Target, plasmid replication-relaxation protein from Actinomycetes: MTRTDVDAGAGDREALAVLVQYRMATTEQMHLVIAPRVRIEQTRRRLAKLRTEGLVDRITLPQAGRRRVWFATGYGVQESAAWPRCWHR

Starting minibinder, 73 residues: QHFFINFDPELLRQIAIYWVSQPLDPARLKDFLLYNIPRAKLRELLEQFLEAAKNSPEKRAQVEKVFSEVFAQ

Modelled complex:
């Protein structure tokens, strides 16, 4: 498979739902929960896409190896509650 | 709610340093606090923000304004 955005939206919904439920997670924690059988680059790409769409955001912890921590935005929380009703997206 | 990350004092300190070490975006910070920080931890986090901003009266005032708005909700 070429390295394109072939994510079917269900993976986006799952990732966002995980962040809404767990508040914050590192990239590695997200990877282990949502896509442990694929390369972590796919998880990075999914999180970056969600950030570009305004559904998640990230911060960098200055003393924890400068790990990036991801979390849902308020918009992402609202969209997560509505997504099962948006079949045509 | 379940948490992957324990909101211990060290994590709260690092969060505060992140936000204070850059130009403060009040809308982004308010959104972060409302949706991602347990309400029981907000006062403790505010203390960490104020300590991180101790040498900037402007940053302290900005922080207090945002937290005040969060507490009002």
């Amino acid at each position: 498979m070429t390295r394109t955005d072939v994510d079917a939206g269900a993976g986006d919904r799952e990732a966002l739902a995980v962040l809404v439920q767990y508040r914050m997670a590192t990239t590695e924690q997200m990877h282990l929960v949502i896509a442990p059988r694929v390369r972590i680059e796919q998880t990075r790409r999914r999180l970056a896409k969600l950030r570009t769409e305004g559904l998640v955001d990230r911060i960098t912890l200055p003393q924890a190896g400068r790990r990036r921590v991801w979390f849902a935005t308020g918009y992402g929380v609202q969209e997560s509650a509505a997504w099962p009703r948006c079949w045509h997206r | 709610q379940h948490f992957f990350i324990n909101f211990d004092p060290e994590l709260l300190r690092q969060i505060a340093i992140y936000w204070v070490s850059q130009p403060l975006d009040p809308a982004r910070l308010k959104d972060f606090l409302l949706y991602n920080i347990p309400r029981a931890k907000l006062r403790e986090l505010l203390e960490q923000f104020l300590e991180a901003a101790k040498n900037s009266p402007e940053k302290r005032a900005q922080v207090e304004k945002v937290f005040s708005e969060v507490f009002a909700q």

The site centres on the target's hydrophobic M24, I59 and F71, which meet F32 of binder helix 2. Binder helix 1 follows target residues I59 to A64, and the binder's N-terminal loop lies across target V18, Y22, A25, Q29 and V33. All structures and binding effects here are computed, not measured. Each step modifies the parent sequence, meaning the best design so far.

## Step 1: F4K

If we introduce F4K, predicted binding holds steady. The loop phenylalanine covers target V18, Y22, A25, Q29 and V33, whereas the charged lysine finds no lasting partner. Binder F3 shifts from target R23 to Y22, Q29 and V33, which may compensate. The parent sequence stays.

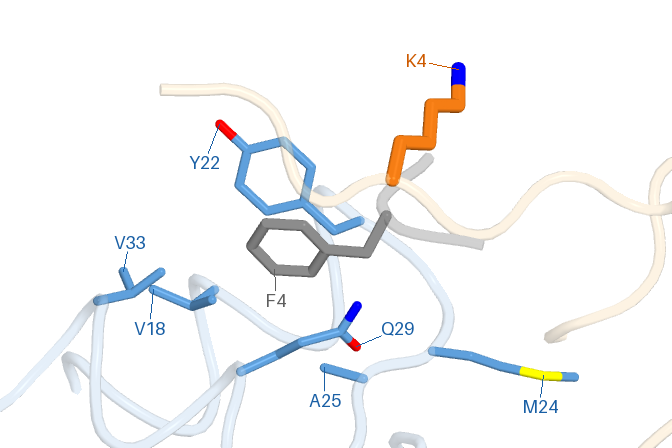
F4K near target Y22, Q29 and V33, with the old side chain gray, the new one orange and target residues blue. Dashes in these pictures mark polar contacts in a single prediction; only those that persist from model to model count as bonds in the text.

## Step 2: F3Y and F7Y

Versus the parent sequence, the F3Y and F7Y variant is predicted to be the stronger binder. Both loop rings gain a hydroxyl. Binder Y3 keeps target R23 and adds Y22, while Y7 rests on target M24 as before. The extra aromatic contact may help, but this step cannot separate the substitutions. Both carry forward.

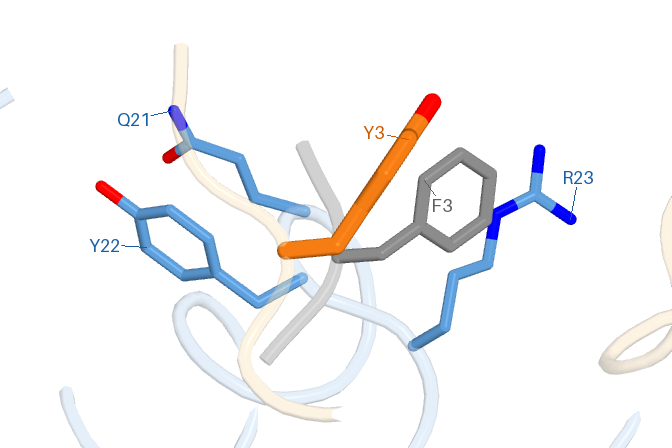
F3Y beside target Q21, Y22 and R23.

## Step 3: N36G

The N36G variant's modelled engagement with the target intensifies. In helix 2, asparagine contacts target F71 and hydrogen-bonds to the A72 backbone; glycine only grazes target R23, M24 and F71. However, the backbones of binder L34 and I37 now hydrogen-bond to target R23, and binder Y35 reaches target T73. Removing the side chain plausibly lets this segment settle closer, outweighing contacts lost by binder I5 and Q14. G36 joins the parent sequence.

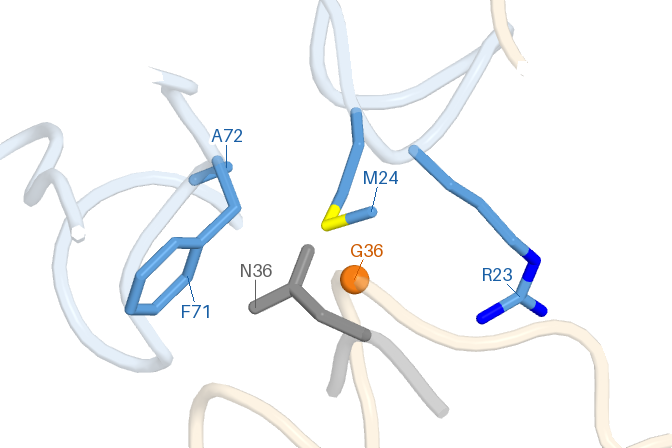
N36G among target R23, M24, F71 and A72.

## Step 4: F4I and D31S

With F4I and D31S in place, computed binding stays level. Isoleucine no longer reaches target V18 or V33. In helix 2, serine only brushes target T73 and G74, losing aspartate's hydrogen bond to the G74 backbone. New contacts, including a hydrogen bond from binder Y7 to the target M24 backbone, may offset this. Neither substitution is kept.

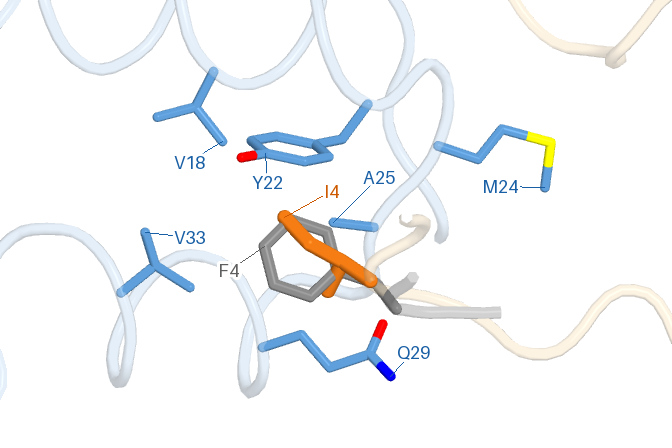
F4I with target V18, Y22, A25, Q29 and V33.

## Step 5: F4M and Y35E

F4M with Y35E is expected to leave the binder on par with the parent sequence. Flexible, nonpolar methionine retains target Y22, Q29 and V33. Glutamate in helix 2 gives up target T73 and G74 but keeps V77, and its backbone bonds to target R23 as binder I37 lets go. The exchanges appear to balance, and the parent sequence stands.

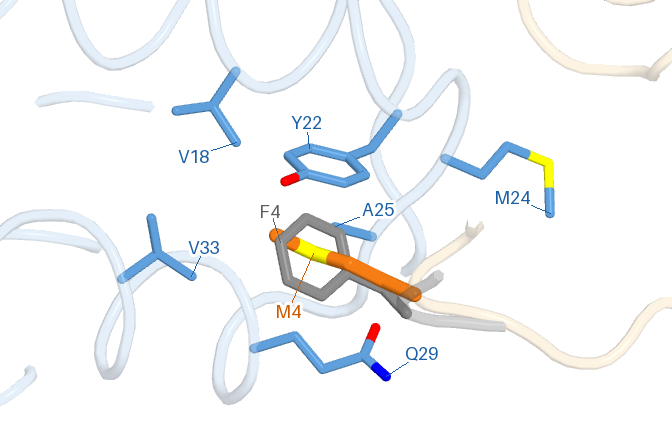
F4M near target Y22, Q29 and V33.

## Step 6: Y7F and I17L

Introducing Y7F and I17L gives steady predicted binding. Either ring at binder position 7 lies against target M24. In helix 1, leucine loses isoleucine's contact with target P62, suggesting that this contact contributes little. Neither carries forward.

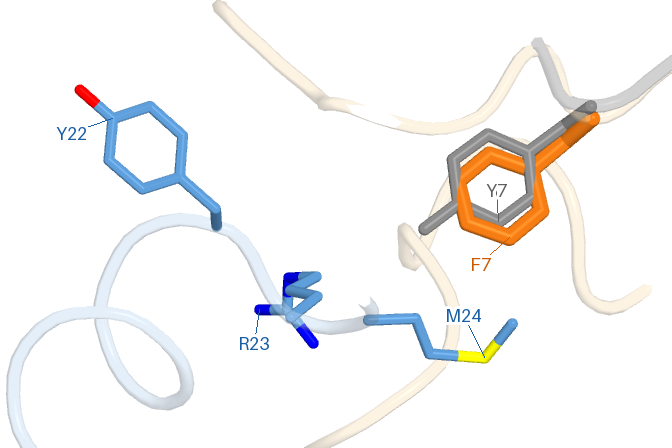
Y7F beside target Y22, R23 and M24.

## Step 7: H2P and F4H

Against the parent sequence, the H2P and F4H variant is modelled as an equally good binder. The more polar H4 leaves the patch that phenylalanine covers. Meanwhile, P2 takes over the backbone hydrogen bond to target Q29 and binder Y3 reaches target V33, so the loop seems able to rearrange. The pair is set aside.

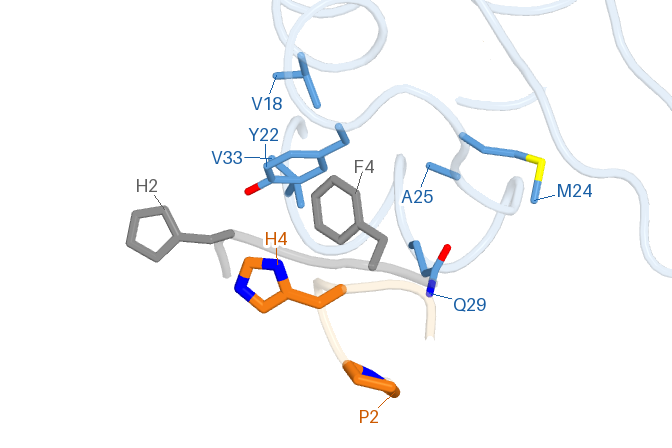
F4H and H2P near target Y22, Q29 and V33.

## Step 8: Y7F

With Y7F alone, predicted engagement remains steady. Contact with target M24 persists, although binder P38 loses target R23. The hydroxyl looks dispensable here. That points toward F3Y for the gain in step 2, though only tentatively, since G36 has arrived in between. Y7 stays.

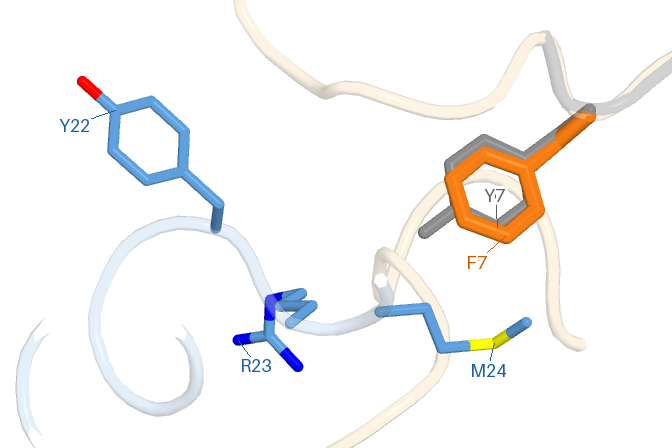
Y7F with target Y22, R23 and M24.

## Step 9: Q1V

With Q1V in place, modelled binding is unchanged. The terminal glutamine skims target Y22 and valine skims target Q21, so neither seems buried enough to matter. Q1 is retained.

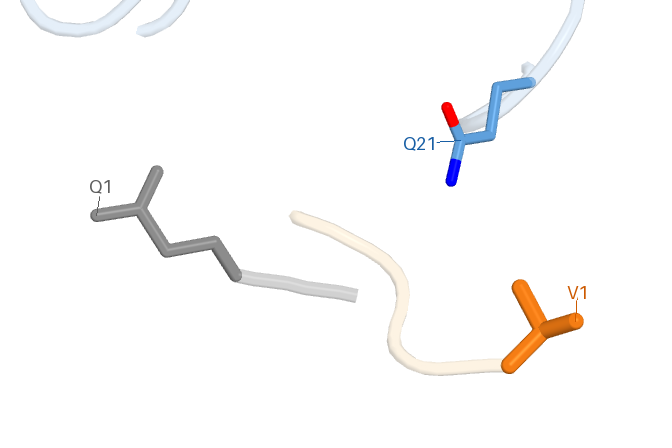
Q1V near target Q21, with the old binder overlaid on the new pose.

## Step 10: R13E

In terms of predicted binding, R13E puts the binder on par with the parent sequence. This helix 1 arginine has only a glancing contact with target Q63, and glutamate makes no stable one. Tolerance of a charge reversal suggests a largely exposed position. R13 stays.

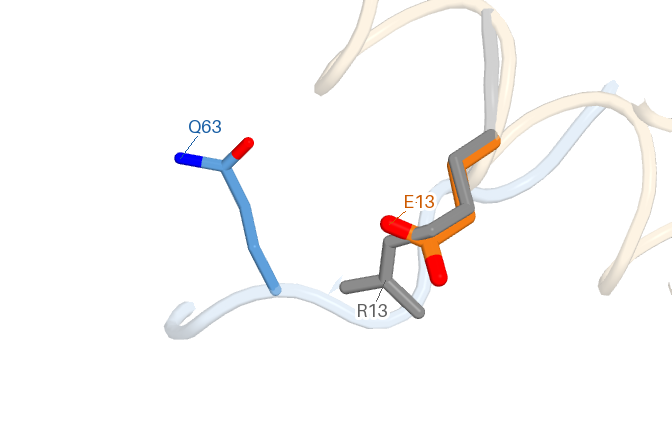
R13E near target Q63.

## Step 11: H2F and Y18E

If we introduce H2F and Y18E, we expect steady binding. Binder position 2 remains at the fringe of target Y22. In helix 1, glutamate keeps tyrosine's contact with target T60 but loses hydrophobic I59. A new hydrogen bond from binder Q14 to target Q63 may make up the difference. Neither substitution is adopted.

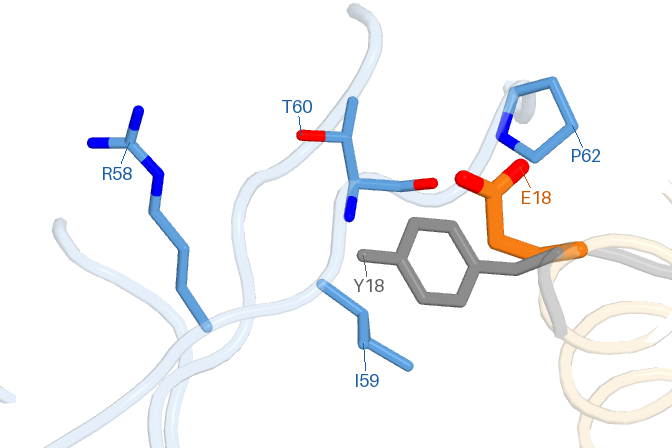
Y18E beside target R58, I59, T60 and P62.

## Step 12: F32H

Versus the parent sequence, the F32H variant is predicted to be a far weaker binder. Phenylalanine in helix 2 spans target M24, I59 and F71. With histidine, the binder cannot be placed reliably, so there are no new contacts to interpret. A smaller, polar ring probably fills this hydrophobic patch poorly and is costly to bury. F32 stays.

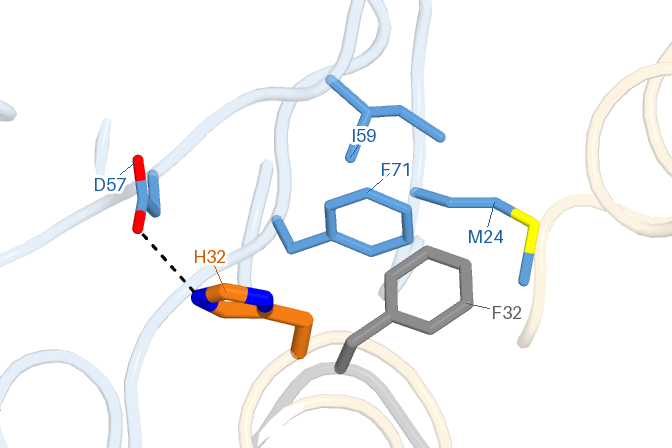
F32H among target M24, D57, I59 and F71.

## Step 13: H2N

The H2N variant's computed engagement holds steady. Histidine makes only marginal contact with target Y22 and asparagine has no persistent partner, so there is apparently little to lose. H2 is retained.

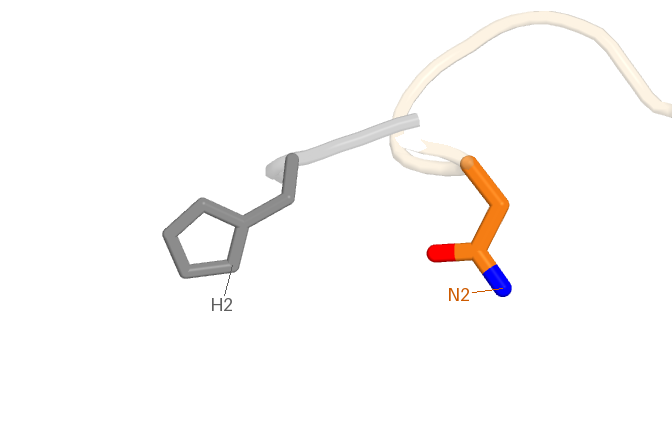
H2N, with the old binder overlaid on the new pose and no target residue close enough to draw.

## Step 14: Y18F and G36I

With Y18F and G36I in place, predicted binding falls sharply. Binder F18 still contacts target I59 and T60. Binder I36 presses against target M24 and F71, but L34 loses its backbone hydrogen bond to target R23, and binder D31 and Y35 lose target T73. The branched side chain may prop helix 2 away, consistent with step 3, although neither substitution is tested alone. Both are discarded.

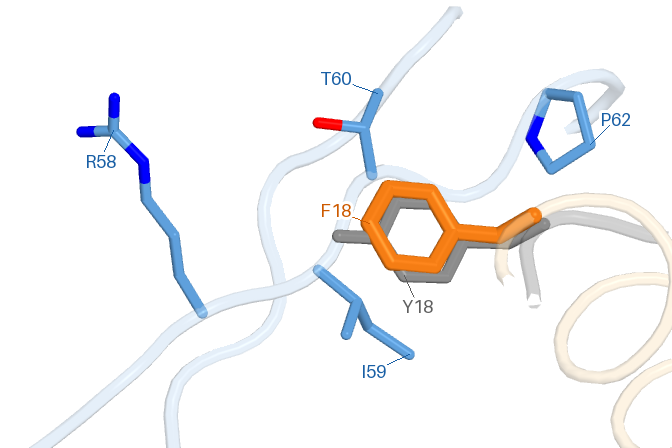
Y18F beside target R58, I59, T60 and P62.

## Step 15: F4Y

F4Y is expected to make the binder about equal to the parent sequence. Tyrosine merely brushes target Q29, giving up V18, Y22, A25, V33 and the backbone hydrogen bond to Q29. The contacts do not explain why this costs so little. F4 stays.

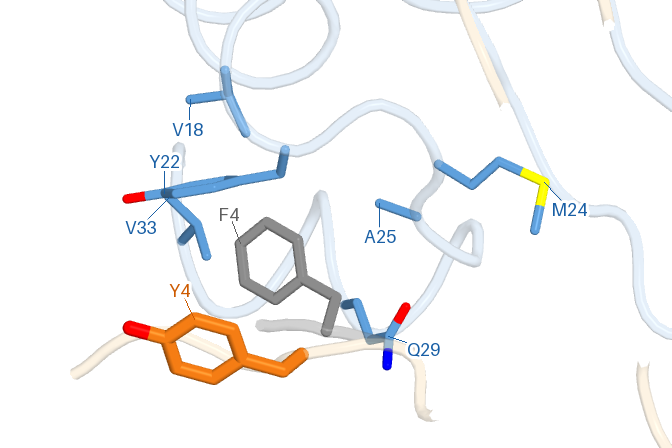
F4Y near target V18, Y22, A25, Q29 and V33.

## Step 16: Q14M

Introducing Q14M leaves predicted binding steady. Both side chains lean from helix 1 onto target Q63, suggesting that a similar length suffices without the amide. Q14 is retained.

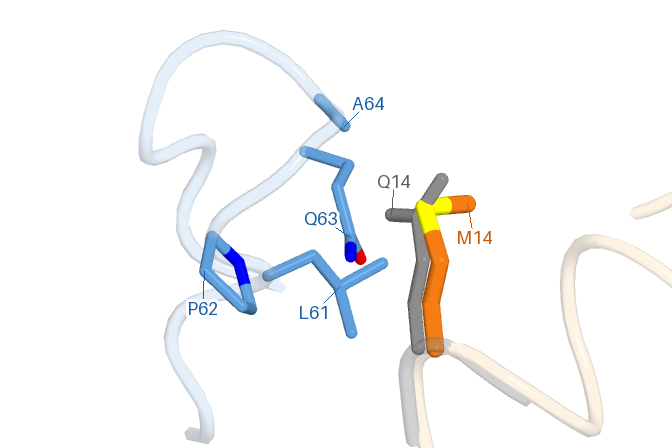
Q14M beside target L61, P62, Q63 and A64.

## Final design

The best design comes from step 3 and carries F3Y, F7Y and N36G. It is predicted to bind far better than the start, with a confidently modelled interface.

Final sequence: QHYFINYDPELLRQIAIYWVSQPLDPARLKDFLLYGIPRAKLRELLEQFLEAAKNSPEKRAQVEKVFSEVFAQ

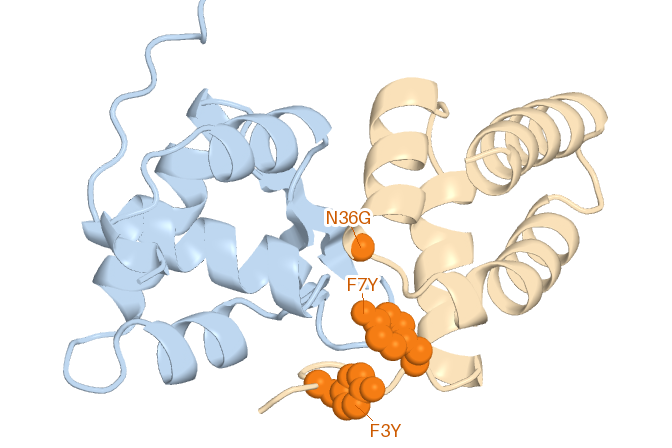
The final complex, with the target pale blue, the binder pale orange and the changes F3Y, F7Y and N36G as orange spheres.

## What the target wants

The predictions favor a hydrophobic ring at binder position 32, against target M24, I59 and F71. They also favor glycine at 36, which appears to let the neighbouring binder backbone hydrogen-bond to target R23. Tyrosines at binder positions 3 and 7 help as a pair, though phenylalanine serves equally at 7.

Around this core, binder I5, L11, I15 and W19 cover target M24, A25, L61 and I59, and binder R28 forms a salt bridge with target D57. These positions are never varied, so their importance is untested. Binder positions 1, 2, 4, 13 and 14 tolerate the replacements tried, despite F4's broad contacts, and 17, 18, 31 and 35 each tolerate a change made within a pair. The predictions argue against polar histidine at 32 and, less directly, against side-chain bulk at 36.